The binder covers a patch on a STAS domain-containing protein from Georgenia, where a helix and neighbouring loops present hydrophobic side chains bordered by charged and polar ones.

Target sequence: MARAQEAGWVSVLASETATRLVLTGELDEAVIHDLRAAVDAAARRALPTEIDARNVTFMDSSSVAALTRLAARLSTRPRLIEPPELLRFLLDVTKLDEAMDVVEQDPGFVGEPLHRKPDVTPA

Starting minibinder, 86 residues: PSPAEVRRAVLERLAEYLPRLAREFPVERLARIALELIEIVAEQYGLPGEIERELKERAVEILEALAEDEEARRKVREALEEYRRR

Predicted structure:
């Protein structure tokens, strides 16, 4: 019996020079708030941004819109790392390929999970 | 691009990708994915409803032809009915 095995999740990795979004599973209403938060964090960092979606198995319209908004907010085109054929289909049909660059081989990413809570430093 | 150009491009991509993806995914899941993508494209380009319906029907026809059995074919058609009620 299949469980909710394709439930989506989103994480954000940060380095001094780049941001990487890691997307997995079914991206739908269950994770849209997490996805939008990740998009906002990446946009605020304003660094070269990579999207690792090799394990994405579904995206609804709101998820596609969130990624489209990310691409529009960044100064350089986001890089889509090792997209599976499913995601290439999504790109071609929705024209997201016009807003992203596909990278066929993951160059690797060395960074830390992005902290959500800002550190308040005394002036 | 014109509605006719978008229609042709989407039809071409459906025919190109769906047979390959059916090797990895159940056709009923692909139906849901394709129907969602067609809705996205229809909104993005302001496609007439007639064209949107045609694209959805064509996607389902391709997937029905790829289905392994009658149960899979029925599930593909059910996905279309679900999207029409949305």
């Amino acid at each position: 019996m299949a469980r909710a095995q394709e439930a989506g999740w989103v994480s954000v990795l940060a380095s001094e020079t780049a941001t990487r979004l890691v997307l997995t599973g079914e991206l739908d209403e269950a994770v849209i708030h997490d996805l939008r938060a990740a998009v906002d964090a990446a946009a605020r960092r304003a660094l070269p941004t990579e999207i690792d979606a090799r394990n994405v198995t579904f995206m609804d319209s709101s998820s596609v819109a969130a990624l489209t908004r990310l691409a529009a907010r960044l100064s350089t085109r986001p890089r889509l790392i090792e997209p599976p054929e499913l995601l290439r289909f999504l790109l071609d049909v929705t024209k997201l390929d016009e807003a992203m660059d596909v990278v066929e081989q993951d160059p690797g990413f060395v960074g830390e999970p992005l902290h959500r809570k800002p550190d308040v430093t005394p002036a | 691009p014109s509605p006719a150009e978008v229609r042709r491009a989407v039809l071409e991509r459906l025919a190109e990708y769906l047979p390959r993806l059916a090797r990895e995914f159940p056709v009923e899941r692909l139906a849901r994915i394709a129907l969602e993508l067609i809705e996205i494209v229809a909104e993005q380009y302001g496609l007439p409803g007639e064209i949107e319906r045609e694209l959805k029907e064509r996607a389902v026809e391709i997937l029905e032809a790829l289905a392994e059995d009658e149960e899979a074919r029925r599930k593909v058609r059910e996905a279309l009915e679900e999207y029409r009620r949305r």

The binder's first helix lies along target Glu85, Phe89 and Asp92, while its second spans target Phe58, Ser61, Leu90 and Thr94. All structures and binding effects here are computed predictions, and experiments might show otherwise. Each round edits the baseline, the best binder so far.

In round 1, the sequence containing Leu21→Trp is predicted to bind far more loosely. Like leucine, tryptophan meets target Glu85, Leu86 and Phe89, but binder Tyr17 loses its hydrogen bond to target Asp92. The bulky ring may displace the first helix.

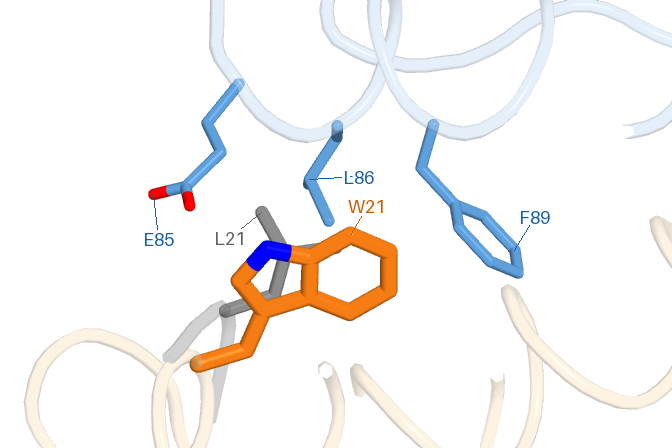
Leu21→Trp, with the old side chain gray, the new one orange, and target Glu85, Leu86 and Phe89 blue. These views use one predicted model apiece and draw its polar contacts as dashes; the description keeps to bonds found in a majority of the models.

In round 2, Val41→Ser/Gln44→Glu is expected to improve binding. On the second helix, serine gives up valine's contact with target Thr94 but hydrogen-bonds to the backbone of target Val93. Glutamate replaces glutamine's bond to the target Thr94 backbone with packing against Thr94 and Lys95 and hydrogen bonding to the latter. Exposed backbone plausibly suits polar partners, though neither edit can be credited alone. Both enter the baseline.

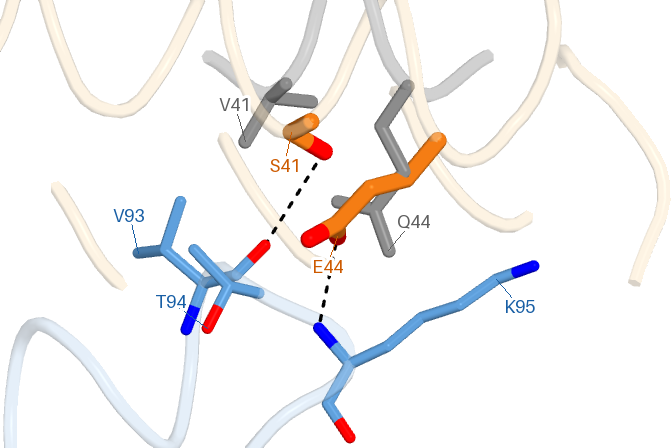
Val41→Ser/Gln44→Glu beside target Val93, Thr94 and Lys95.

In round 3, the predicted effect of Phe25→Tyr/Arg29→Leu on affinity is strongly detrimental. Binder loop residue 25 shifts from target Thr57 to Leu86, while residue 29 trades a salt bridge with target Glu26 for contact with Phe58. The added packing may not repay the lost charge pair.

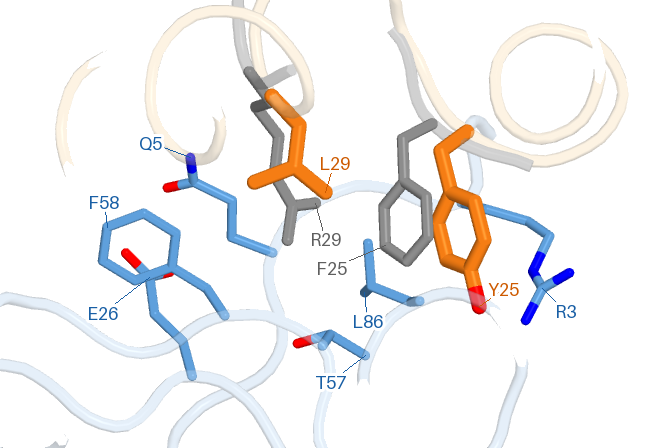
Phe25→Tyr/Arg29→Leu with target Glu26, Thr57, Phe58 and Leu86.

In round 4, Tyr17→Gln/Glu24→Asp produces looser modelled binding than the baseline. Tyrosine lies across target Glu85, Arg88, Phe89 and Asp92, whereas glutamine retains only Phe89. Binder residue 24 remains an acid near target Glu85, so the missing ring is the likelier cause.

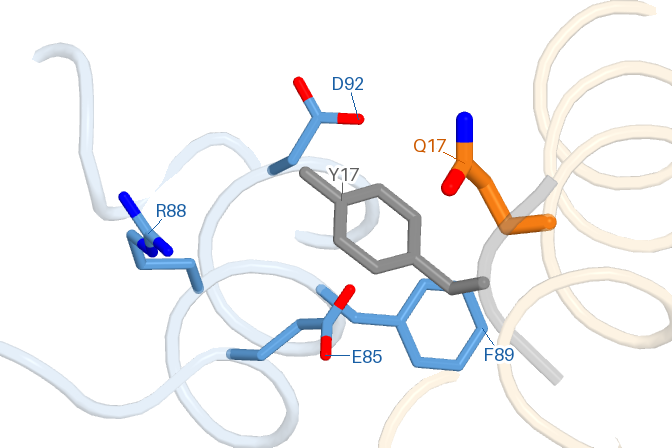
Tyr17→Gln with target Glu85, Arg88, Phe89 and Asp92.

Round 5 evaluates Leu21→Asn/Glu36→Asp, and the result is a far looser predicted binder. Leucine rests against target Glu85, Leu86 and Phe89, and glutamate hydrogen-bonds to target Ser61. The variant cannot be placed reliably, so lost hydrophobic cover and the acid's shorter reach are only possible explanations.

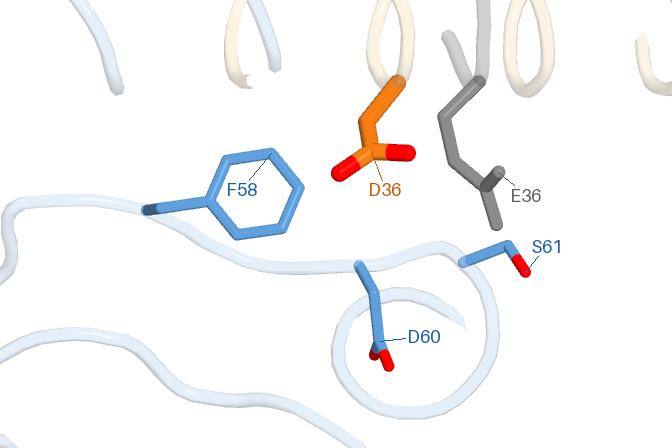
Glu36→Asp near target Phe58, Asp60 and Ser61.

In round 6, the sequence containing Ile33→Arg/Ser41→Tyr is computed to bind much more loosely. Its placement is uncertain. Arginine would bring charge where isoleucine meets target Phe58 and Leu86, and tyrosine might crowd serine's site beside target Val93.

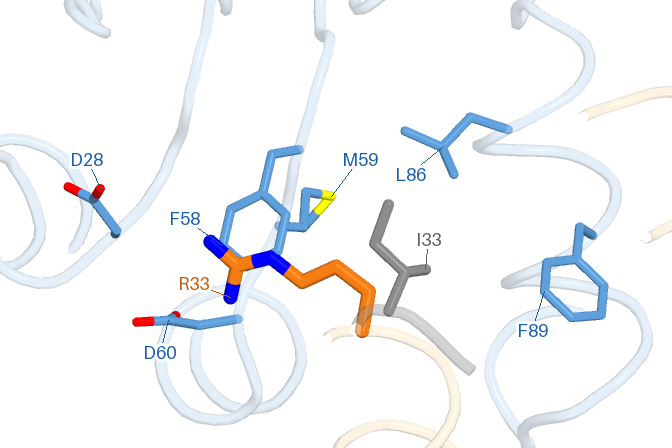
Ile33→Arg, overlaid on the baseline pose, with target Phe58, Leu86 and Phe89.

In round 7, Phe25→Asp is expected to weaken binding greatly. Phenylalanine contacts target Thr57, while aspartate only grazes target Leu86, and binder Tyr17 and Arg20 lose packing against target Glu85. The loop's aromatic ring may help position the first helix.

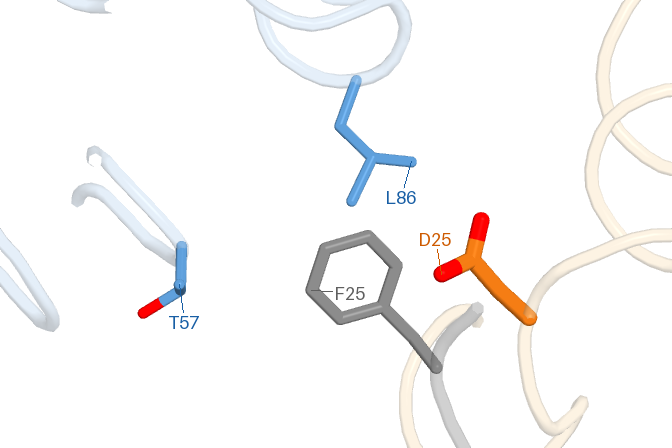
Phe25→Asp near target Thr57 and Leu86.

In round 8, the computed effect of Arg13→Asn on affinity is detrimental. Arginine, on the first helix, touches target Val93 and forms a salt bridge with target Asp92. Asparagine reaches only Asp92, and its hydrogen bond to that backbone appears a poor substitute.

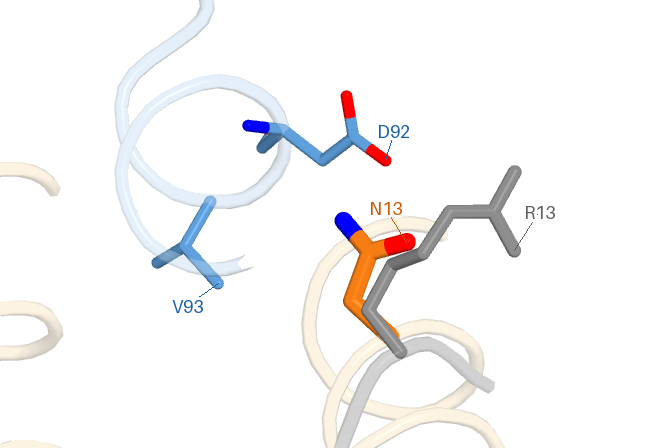
Arg13→Asn beside target Asp92 and Val93.

In round 9, Tyr17→Glu produces looser predicted binding than the baseline. Glutamate keeps the contact with target Phe89 but loses the rest of tyrosine's footprint, including the hydrogen bond to target Asp92. Reduced coverage of the target helix may be responsible.

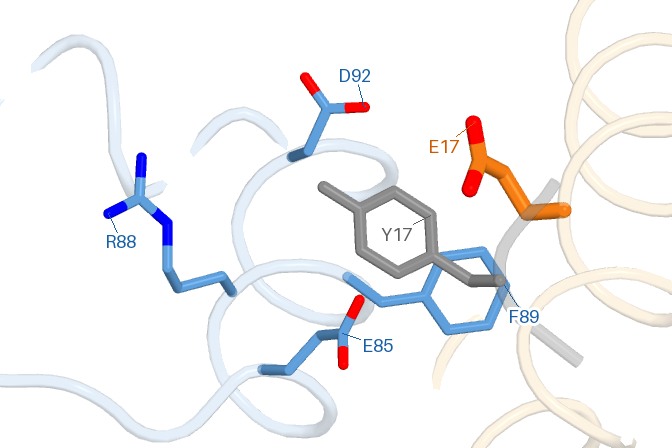
Tyr17→Glu with target Glu85, Arg88, Phe89 and Asp92.

Round 10 evaluates Tyr83→Ile, and the resulting binder is modelled as far looser. Neither side chain, on the fourth helix, makes lasting contact with the target, yet binder Glu44 loses its hydrogen bonding to target Lys95. Direct contacts do not explain this; the binder's own fold may be disturbed.

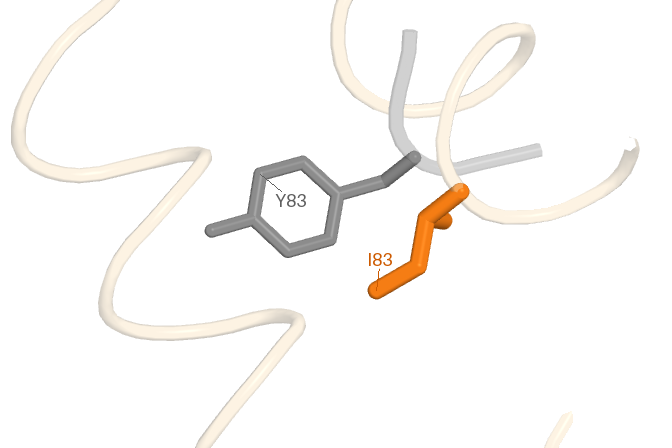
Tyr83→Ile, with no target residue close enough to draw.

In round 11, the sequence containing Ile33→Tyr is predicted to bind more tightly. From the second helix, tyrosine keeps isoleucine's contacts with target Phe58 and Leu86, adds Phe89 and Leu90, and hydrogen-bonds to the Leu86 backbone. The ring probably fills the hydrophobic patch more fully while its hydroxyl finds a polar partner. The edit joins the baseline.

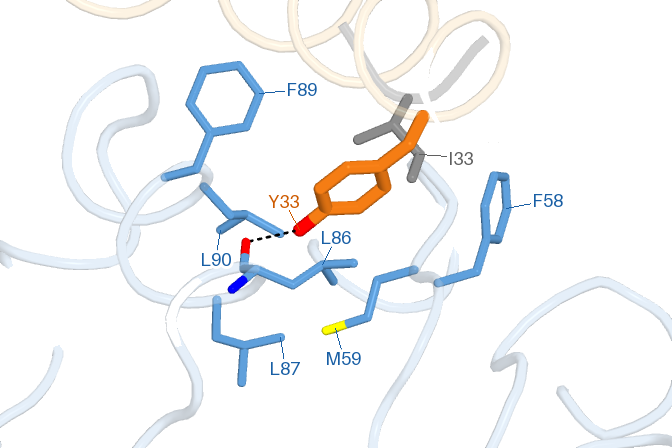
Ile33→Tyr among target Phe58, Leu86, Phe89 and Leu90.

In round 12, Tyr17→Asp is expected to leave binding about as it is. Of tyrosine's partners, aspartate retains only target Phe89, and it sits near the like charge of target Asp92. Binder Arg32 gains a salt bridge with target Glu26, but it does so with Tyr17→Glu too, so that alone cannot explain the tolerance. Binder Tyr33 may make the ring at position 17 less necessary. The baseline keeps Tyr17.

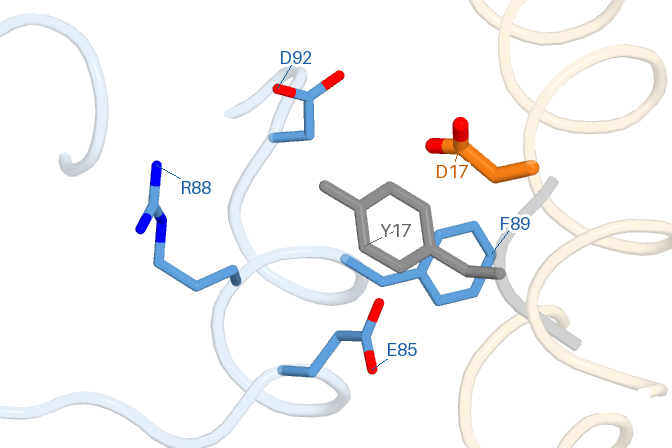
Tyr17→Asp with target Glu85, Arg88, Phe89 and Asp92.

In round 13, the predicted effect of Ile40→Glu on affinity is severely detrimental. Isoleucine, on the second helix, nestles against target Ser61, Val64 and Thr94. No dependable arrangement emerges for glutamate, perhaps because burying its charge there is costly.

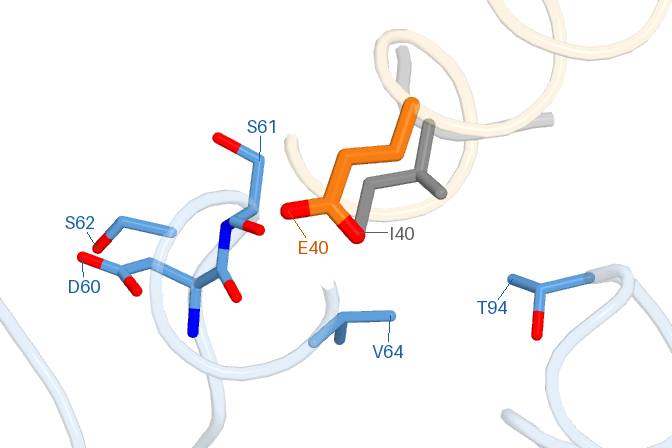
Ile40→Glu, overlaid on the baseline pose, with target Ser61, Val64 and Thr94.

In round 14, Tyr45→Asn produces much looser computed binding than the baseline. Tyrosine leans on target Lys95, whereas asparagine only brushes target Thr94 and Lys95. The shorter side chain probably leaves this end of the second helix poorly supported.

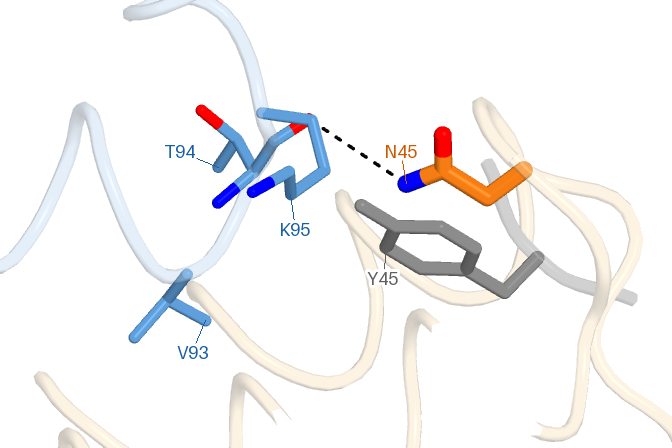
Tyr45→Asn near target Val93, Thr94 and Lys95.

Round 15 evaluates Leu18→Phe/Glu44→Lys, which gives a far looser predicted binder. Binder residue 18 still meets target Phe89, but lysine loses glutamate's close packing and its hydrogen bond to the target Lys95 backbone. Repulsion between the lysines and crowding by the new ring could each contribute.

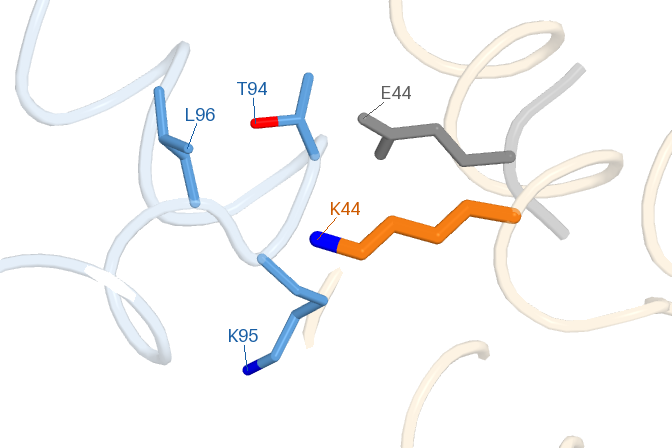
Glu44→Lys near target Thr94, Lys95 and Leu96.

In round 16, the sequence containing Ala34→Val/Glu36→Arg is modelled to bind far more loosely. Valine engages target Phe89, which alanine scarcely reaches. Arginine leaves glutamate's partners, target Asp60 and Ser61, for Phe58 and a salt bridge with Glu26. Binder Arg29 loses its own bridge to that glutamate, suggesting that the new contacts displace established ones.

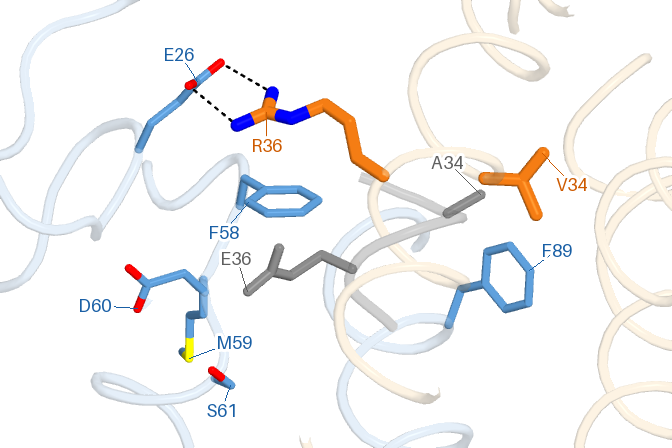
Ala34→Val/Glu36→Arg with target Glu26, Phe58, Asp60, Ser61 and Phe89.

In round 17, Leu14→Ile/Glu36→Leu is expected to weaken binding sharply. Binder residue 14 stays against target Phe89. Leucine at position 36 touches target Asp60 and Ser61 but cannot reproduce glutamate's hydrogen bond to the Ser61 backbone, a plausible cause that this pairing does not isolate.

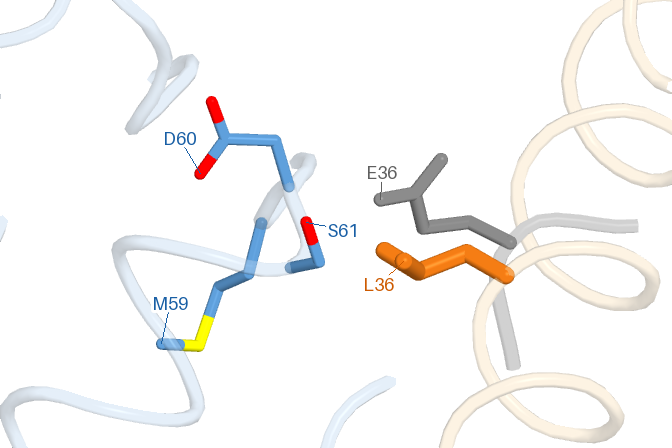
Glu36→Leu beside target Met59, Asp60 and Ser61.

The best design overall carries Ile33→Tyr/Val41→Ser/Gln44→Glu. It is predicted to bind far better than the start, with a confidently modelled interface.

Final sequence: PSPAEVRRAVLERLAEYLPRLAREFPVERLARYALELIEISAEEYGLPGEIERELKERAVEILEALAEDEEARRKVREALEEYRRR

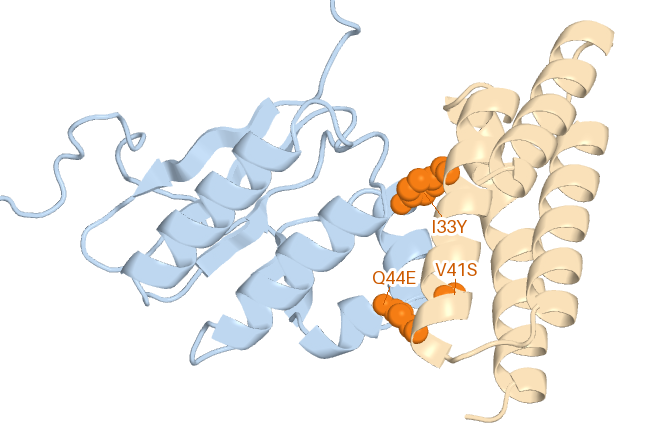
The final complex, with the target pale blue, the binder pale orange and side chains that differ from the start as orange spheres.

The predictions favor a binder that covers target Phe58, Leu86, Phe89 and Leu90 with tyrosine at position 33 and leucines at 14, 18, 21 and 37, and that sets hydrophobic Ile40 against target Val64. Around this centre, they favor hydrogen bonds to the target backbone from Glu36 and the Ser41/Glu44 pair, and arginines at 13 and 29 facing target Asp92 and Glu26. Evidence for positions 14, 18, 29, 36, 41 and 44 comes only from combined edits, and Leu37 is untested. Aromatic residues are worth keeping at binder positions 25, 45 and, away from the interface, 83, while the value of Tyr17 appears to depend on context. The predictions disfavor tryptophan at 21, an acid at 25 or 40, and a short polar replacement at 13 or 45.